Mutating a nanobody against a Stygiobacter DUF6883 protein

The target is a DUF6883 domain-containing protein from an unclassified Stygiobacter, possibly just one domain of it: MRIPNSDSAFISKNKISDYLFSLSHPIGRHKASFFLKYGFDSSSVEFMIDQLKSLISDNDFVEKLENNFGTKYVITGFVNSPTGNEIELVTVWFVEKGEDMPYFVTAYPKRK

The binder is a nanobody (VHH) with this starting sequence: EVQLVESGGGLVQAGGSLRLSCVASGIDLRIRDLAWYRQPPGNERDWVATIETRRIEYADSVKGRFTVSRDNAKNTLYLQMNSLEPEDTATYYCWDELYEIWGQGTLVTVSS

Backbone model:
């Protein structure tokens, strides 16, 4: 089953550039070394956004957690890297209670 | 209104232990990805640990000494810090990945 409203999903450019892809960012740098290894950088922000939107439209969610504050979706799938690799990611999305639009929260490599 | 309130900081001798708490309101910790960060005096805020849907991760500098847990009934995130070293002296913050919201911080001072 797909995440509802995947076509309207919101992914902050700053979350990608400053959190996922930046070694100098105090919040996100612990995740950034993986993405930088595969060639992601500030010039691939729009590319990553397109990959993440395709990921959630093409894959069923593997987990849905819902309560009075909203719904978390976990969706696993593949993205293409700028270096030509296909990498498998766990992606996390959130829909606030009373809202329709999924917000991108984070992504990380799937464990073996 | 989403709020994160840290507590449990204080002065402790090297080799000692402390448990920090982060009480959340306006969000449900069961469905959120949260992290602990710390800011040593005169330095940048630095990542300590993340609790995510499918894993808990630790910075190499704290692995084996610090443990993250949550108490869903109290809507509280914990950081158990053992074998404390003077280099662990910092203001400790909890952080919500989705809203990018910080608590006010709690000061930990480790004396030699």
């Amino acid at each position: 089953m797909r995440i509802p409203n995947s076509d309207s999903a919101f992914i902050s450019k700053n979350k990608i550039s400053d959190y996922l892809f930046s070694l100098s960012h105090p919040i996100g740098r612990h995740k950034a070394s993986f993405f930088l290894k595969y060639g992601f950088d500030s010039s691939s922000v729009e590319f990553m956004i397109d990959q993440l939107k395709s990921l959630i439209s093409d894959n069923d969610f593997v987990e849905k957690l819902e309560n009075n504050f909203g719904t978390k979706y976990v969706i696993t799938g593949f993205v293409n890297s700028p270096t030509g690799n296909e990498i498998e990611l766990v992606t996390v999305w959130f829909v606030e209670k009373g809202e329709d639009m999924p917000y991108f929260v984070t992504a990380y490599p799937k464990r073996k | 209104e989403v709020q994160l309130v840290e507590s449990g900081g204080g002065l402790v001798q090297a080799g000692g232990s402390l448990r920090l708490s982060c009480v959340a309101s306006g969000i449900d910790l069961r469905i959120r990805d949260l992290a602990w960060y710390r800011q040593p005096p005169g330095n940048e805020r630095d990542w300590v640990a993340t609790i995510e849907t499918r894993r808990i991760e630790y910075a190499d500098s704290v692995k084996g000494r610090f443990t993250v847990s949550r108490d869903n009934a109290k809507n509280t995130l914990y950081l158990q810090m053992n074998s404390l070293e003077p280099e662990d002296t910092a203001t400790y913050y909890c952080w919500d990945e989705l809203y990018e919201i910080w608590g006010q911080g709690t000061l930990v001072t480790v004396s030699s």

The site on the target spans helix residues such as K15, Y19, R29 and K31, strand residues such as K72, F94, E96, V105 and Y108, and loop residues such as I27, F69 and R111. Numbering runs sequentially along each chain and follows no antibody scheme. All structures here are computed, so every effect on binding is a prediction, not a measurement.

Each mutant is made from, and compared with, the parent sequence, meaning the best design so far. Mutations are always in the binder, whose variable loops are CDR1, CDR2 and CDR3. The starting design has no reliable placement on the target.

What does R30->L, which trades a positive charge in CDR1 for a hydrophobic side chain, do to binding?

Result: It is predicted to diminish binding. Neither version docks with any certainty, so contacts cannot explain the loss.

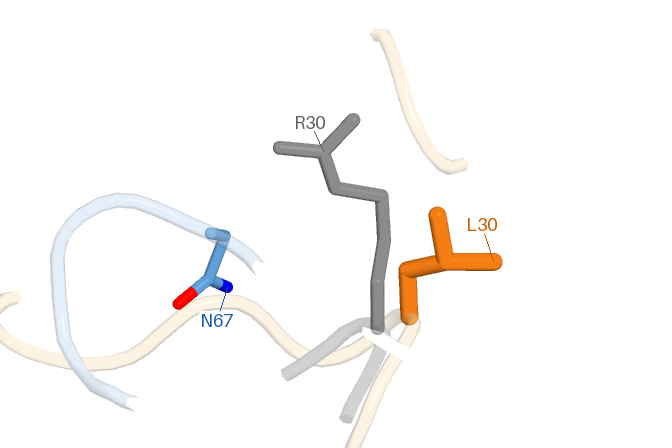
R30->L is shown near target N67, with the old side chain in gray, the new one in orange and the target in blue. The close-ups each come from a single predicted structure, whose polar contacts are dashed; the description keeps to bonds found in a majority of the models.

How does the binder fare with D33->T, which puts a small neutral residue in place of a CDR1 acid?

Result: The mutant is a poorer predicted binder. Its position on the target stays uncertain, so a useful role for the negative charge is only a guess at this stage.

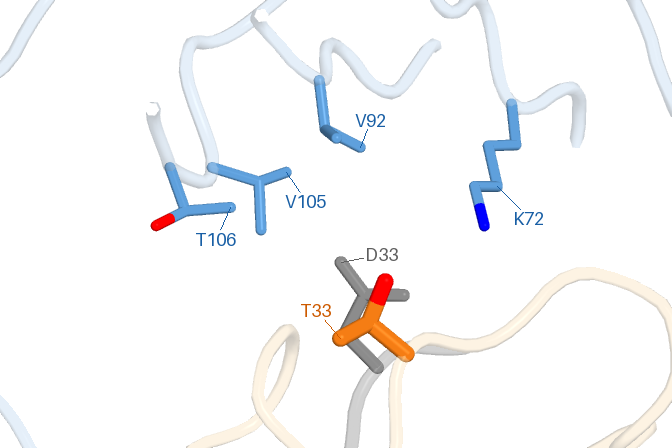
D33->T is shown with target K72, V92, V105 and T106.

What happens when L98->R brings a long, positive side chain into CDR3?

Result: This mutant is inferior by the score. There is no dependable pose in which to compare the leucine with the arginine.

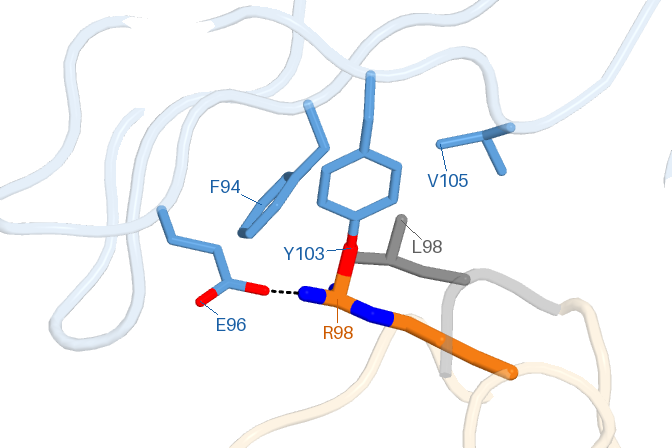
L98->R is shown with target F94, E96, Y103 and V105.

What is the effect of Y99->F, which removes a hydroxyl from an aromatic ring in CDR3?

Result: Predicted binding diminishes. The hydroxyl may be useful, but with both placements unresolved, no partner can be assigned to it.

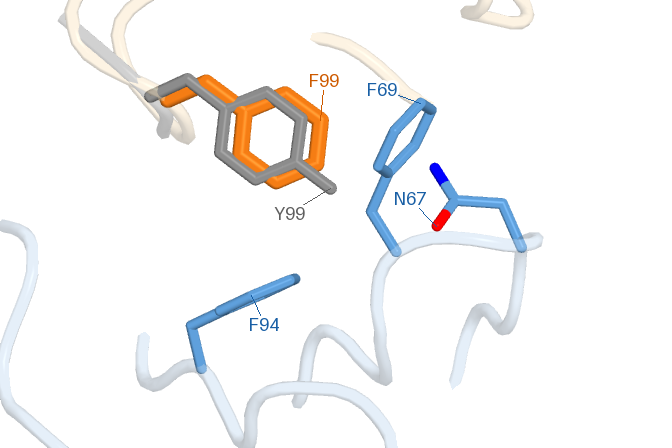
Y99->F is shown with target N67, F69 and F94, with the old binder laid onto the new pose.

What follows from D28->W/E57->Q, which replaces an acid in both CDR1 and CDR2?

Result: The pair makes a poorer predicted binder. The pose remains unsettled, and the effect of the bulky tryptophan cannot be separated from that of either lost charge.

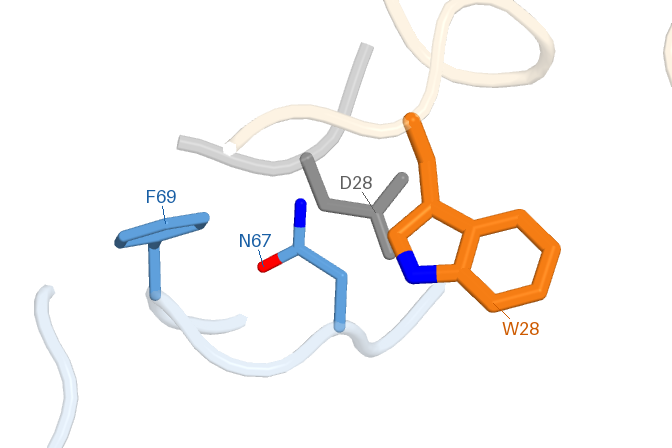
D28->W is shown with target N67 and F69.

How does the design respond to G26->F, which adds an aromatic ring at a CDR1 glycine?

Result: Predicted binding is essentially unchanged. The binder still finds no convincing position, and the starting design remains the parent sequence.

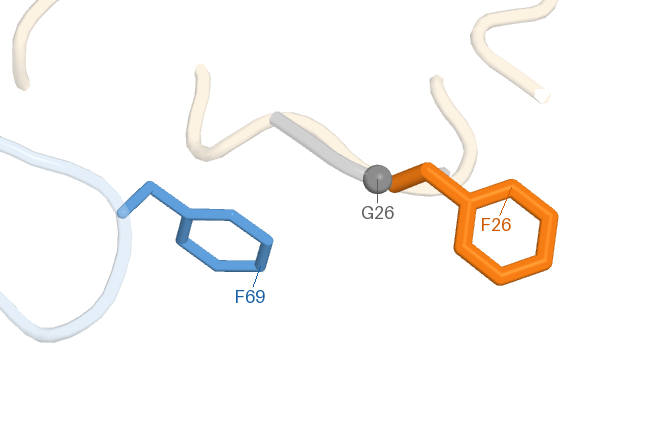
G26->F is shown with target F69.

What does I31->Y, a change from a branched aliphatic residue to an aromatic one in CDR1, do?

Result: The mutation is predicted to diminish binding. Tyrosine is larger and more polar than isoleucine, but without a trustworthy pose it is unclear whether either property is responsible.

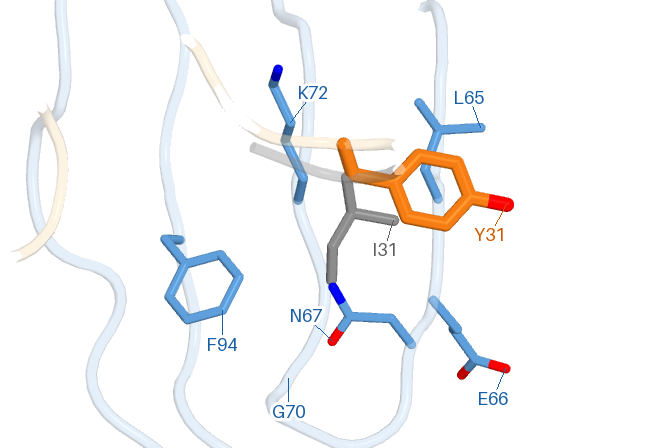
I31->Y is shown with target L65, E66, N67, G70, K72 and F94.

What comes of T53->N, which exchanges one small polar residue for another in CDR2?

Result: It is predicted to boost binding, and the mutant becomes the parent sequence. The previously unplaced binder now takes a well-defined pose, in which N53 only grazes target E63, K72, V74 and Y108. An amide can both donate and accept hydrogen bonds, which may suit this largely polar patch, although such light contact does not fully explain the gain.

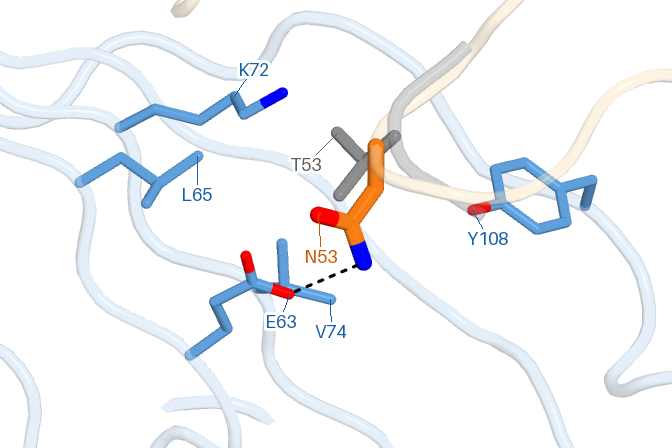
T53->N is shown with target E63, L65, K72, V74 and Y108.

With N53 in place, what is the effect of I31->G/L98->Y?

Result: The mutant is a far poorer predicted binder. In the parent sequence, binder I31 rests against target L65, N67, K72 and F94, while binder L98 lies on target F94 and V105. The mutant loses its defined pose. Glycine removes a packing side chain and tyrosine enlarges another, so either or both could spoil the fit around target F94.

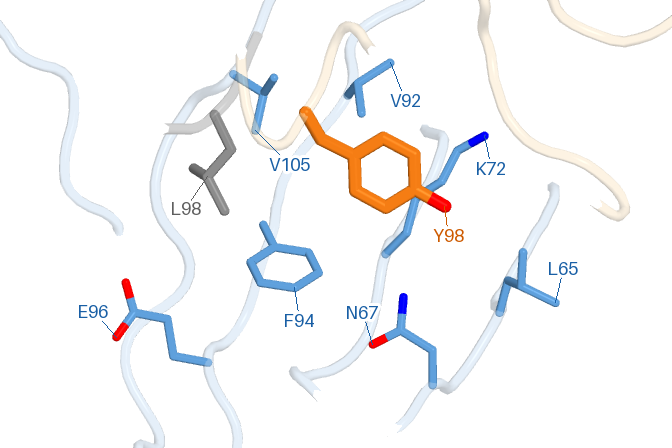
L98->Y is shown with target L65, N67, K72, V92, F94, E96 and V105.

What happens with R55->G/L98->R, which takes an arginine out of CDR2 and puts one into CDR3?

Result: Predicted binding diminishes sharply. Binder R55 lies against target Y108 in the parent sequence, and L98 against target F94 and V105, whereas the mutant cannot be placed reliably. Losing the packing on Y108 is a plausible cost, but the mutations come together and neither can be blamed alone.

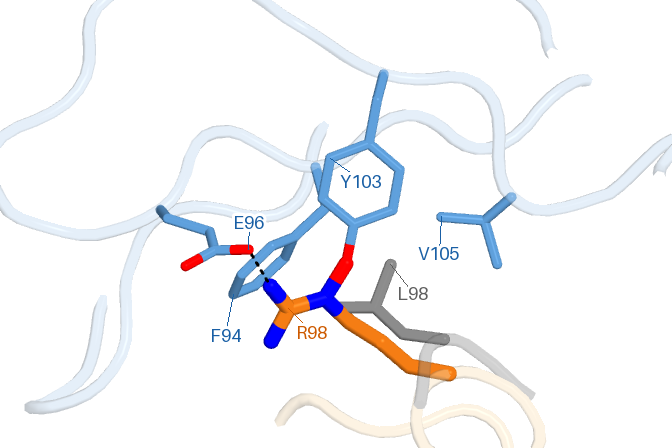
L98->R is shown with target F94, E96, Y103 and V105.

How does I31->W, which installs the largest aromatic side chain, affect the design?

Result: It is far inferior by the score. The isoleucine's fit against target L65, N67, K72 and F94 gives way to an uncertain pose. Tyrosine also fares poorly here, as does glycine in a paired mutation, which suggests that this spot suits a medium-sized aliphatic residue.

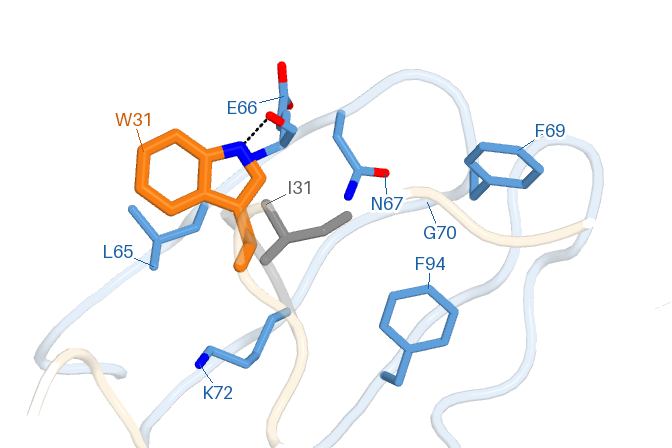
I31->W is shown with target L65, E66, N67, F69, G70, K72 and F94.

What does shortening a hydrophobic CDR1 side chain through L29->V do?

Result: The mutant is a better predicted binder, and V29 is carried forward. Neither leucine nor valine makes lasting contact with the target, but binder E97 gains packing against target V105. The effect is presumably indirect, perhaps through how the binder's loops settle.

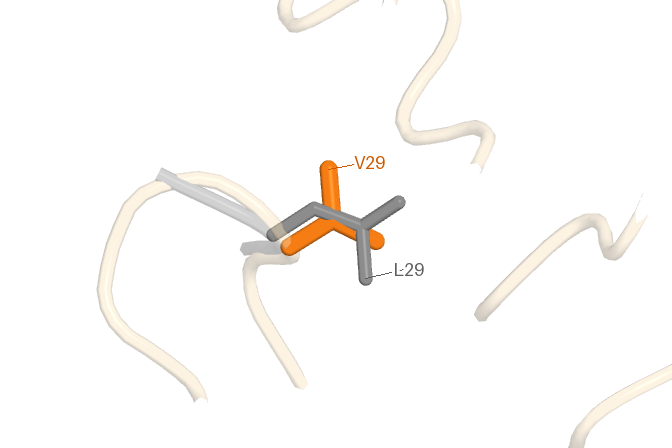
L29->V is shown, with no target residue close enough to be drawn.

What is the outcome of E52->L, which makes an acidic CDR2 position hydrophobic?

Result: The mutation is predicted to diminish binding greatly. Binder E52 forms a salt bridge with target K31 and leans on target Y108, and with leucine there is no longer a clear pose. Leucine could offer packing but cannot pair with a lysine, so the charge is probably what matters.

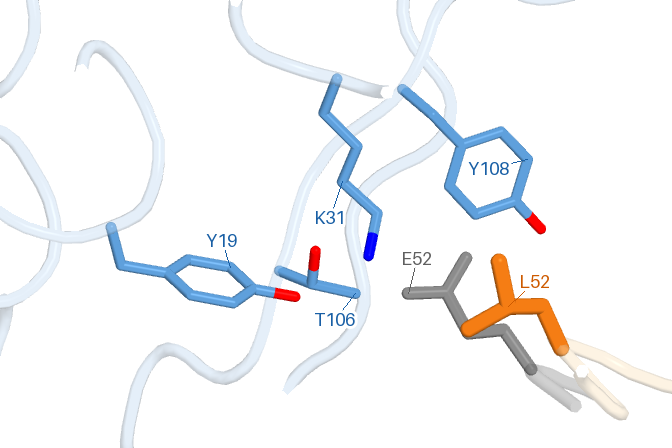
E52->L is shown with target Y19, K31, T106 and Y108.

How does R32->E/D33->E, which reverses one CDR1 charge and lengthens the neighboring acid, turn out?

Result: The mutant is superior by the score, and both mutations join the parent sequence. Binder R32 only brushes target F94, and E32 has no persistent partner. E33 keeps the salt bridge to target K72 and the packing on target V105 that D33 makes.

Elsewhere, binder I31 gains packing on target K72 while losing it on N67 and F94. Binder E52 gains a hydrogen bond to target T106, and binder E97 loses its salt bridge to target K31. The longer acid may let the loop sit more comfortably, or the added negative charge may suit the nearby target lysine, but these mixed changes single out neither mutation.

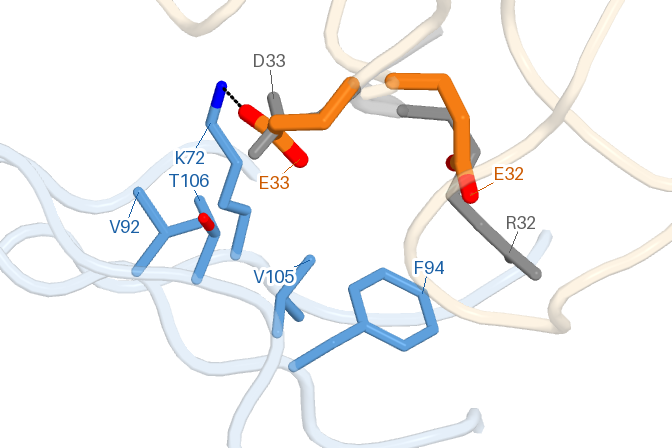
R32->E/D33->E is shown with target K72, V92, F94, V105 and T106.

What does E33->D/Y99->F, which shortens that acid and removes the CDR3 hydroxyl, do?

Result: This is a much poorer predicted binder. D33 still pairs with target K72 but lacks the packing of E33 on target V105. Binder Y99 packs and hydrogen bonds with target E96, whereas F99 lies against target N67 and F69.

The changes spread. Binder D28 loses its hydrogen bond to target N67 and its packing on F69, and binder I31 no longer packs against target K72. New contacts from binder V2, R45 and R55 to target F69, R29 and R111, respectively, do not compensate. One reading is that F99 displaces CDR1, though the shorter acid may contribute too.

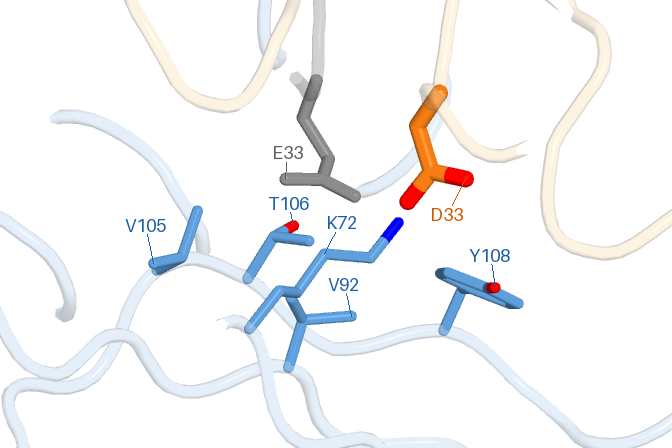
E33->D is shown with target K72, V92, V105, T106 and Y108.

What happens when G26->L gives the CDR1 glycine a branched side chain?

Result: Binding is predicted to diminish steeply. Binder G26 sits just within reach of target F69, and the mutant has no settled pose. Leucine may crowd this docking arrangement or restrict the loop's backbone. Since phenylalanine makes little difference in the starting design, any need for glycine seems to depend on the surrounding sequence.

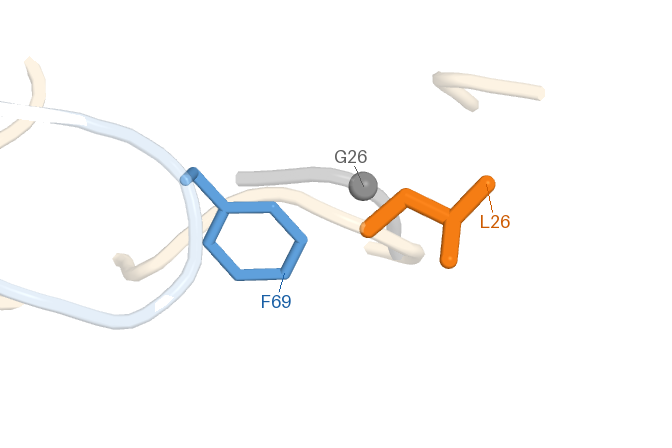
G26->L is shown with target F69, with the mutant laid onto the pose of the parent sequence.

How does the binder fare with L98->R/Y99->S, which sets an arginine beside a small polar residue in CDR3?

Result: The pair is predicted to boost binding and is carried forward. R98 keeps the leucine's packing on target F94 and V105, adds packing and a hydrogen bond with target Y103, and forms a salt bridge with target E96. S99 gives up the tyrosine's contacts with E96 and makes no stable ones of its own.

Binder E97 regains its salt bridge to target K31, and binder R55 gains a hydrogen bond to the backbone of target P109. Binder E33 shifts its packing from target V105 to V92, while binder E52 loses its hydrogen bond to target T106.

Arginine's hydrocarbon stem and charged tip seem well suited to a hydrophobic patch bordered by an acid. Yet both earlier mutants containing L98->R are inferior by the score, and both retain Y99. Serine may clear the way to target E96, or the other accumulated mutations may matter; no mutant separates these possibilities.

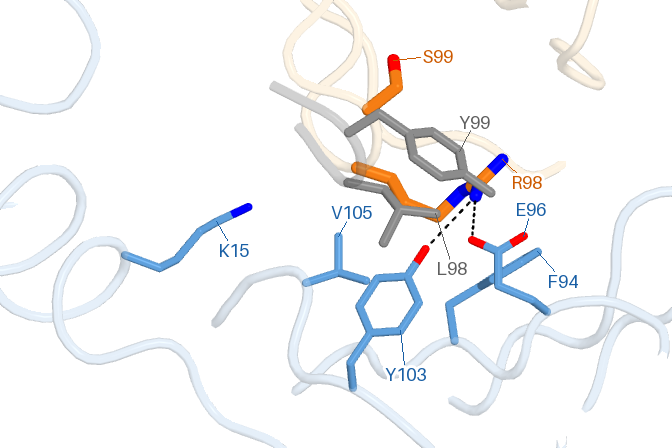
L98->R/Y99->S is shown with target K15, F94, E96, Y103 and V105.

The best design overall carries L29->V/R32->E/D33->E/T53->N/L98->R/Y99->S. It is a far better predicted binder than the starting design, and its interface is modeled with confidence. Its sequence is: EVQLVESGGGLVQAGGSLRLSCVASGIDVRIEELAWYRQPPGNERDWVATIENRRIEYADSVKGRFTVSRDNAKNTLYLQMNSLEPEDTATYYCWDERSEIWGQGTLVTVSS

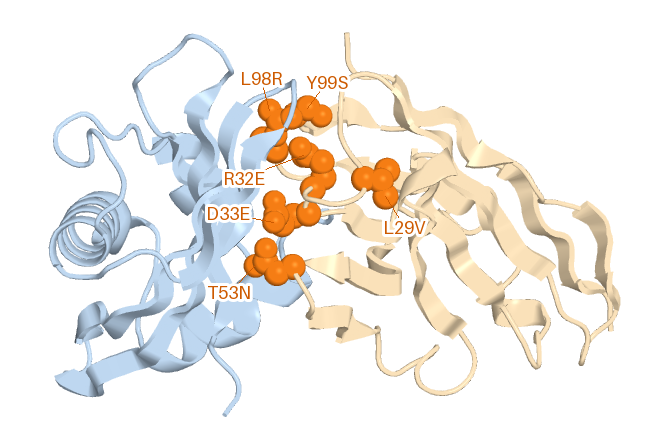
The whole final complex is shown with the target in pale blue, the binder in pale orange and the side chains that differ from the start as orange spheres.

Against this target, the predictions favor a binder that meets the site's positive residues with acids. Binder E33 pairs with target K72, and binder E52 and E97 with target K31. Binder E100 meets target K15, E57 meets target R111, and framework E44 and D46 meet target R29. Single mutations support the acids at 33 and 52, while the others rest mainly on the modeled structure. In the opposite direction, binder R54 and R98 pair with target E63 and E96, respectively, with R98 favored only in the design that also has S99.

Packing and hydrogen bonds fill in around these charges. The predictions favor isoleucine at binder 31 against target L65 and K72, and asparagine at 53, which in the best design hydrogen bonds to target K72 and Y108. Valine at 29 appears to help indirectly. Binder D28 engages target N67 and F69, and binder R55 lies on target Y108, although close to the like charge of target R111. Aromatic binder residues Y37, W95 and W102 gather on target I27, with W95 also on target Y19 and W47 on target H30, but no mutant tests them.

The predictions argue against removing the acid at binder 33 or 52, placing a large aromatic at 31, or putting leucine at 26 or 30. Phenylalanine at 99 is disfavored in both settings tried. They also favor judging positions 98 and 99 together, since the same arginine appears in both poorer and better predicted binders.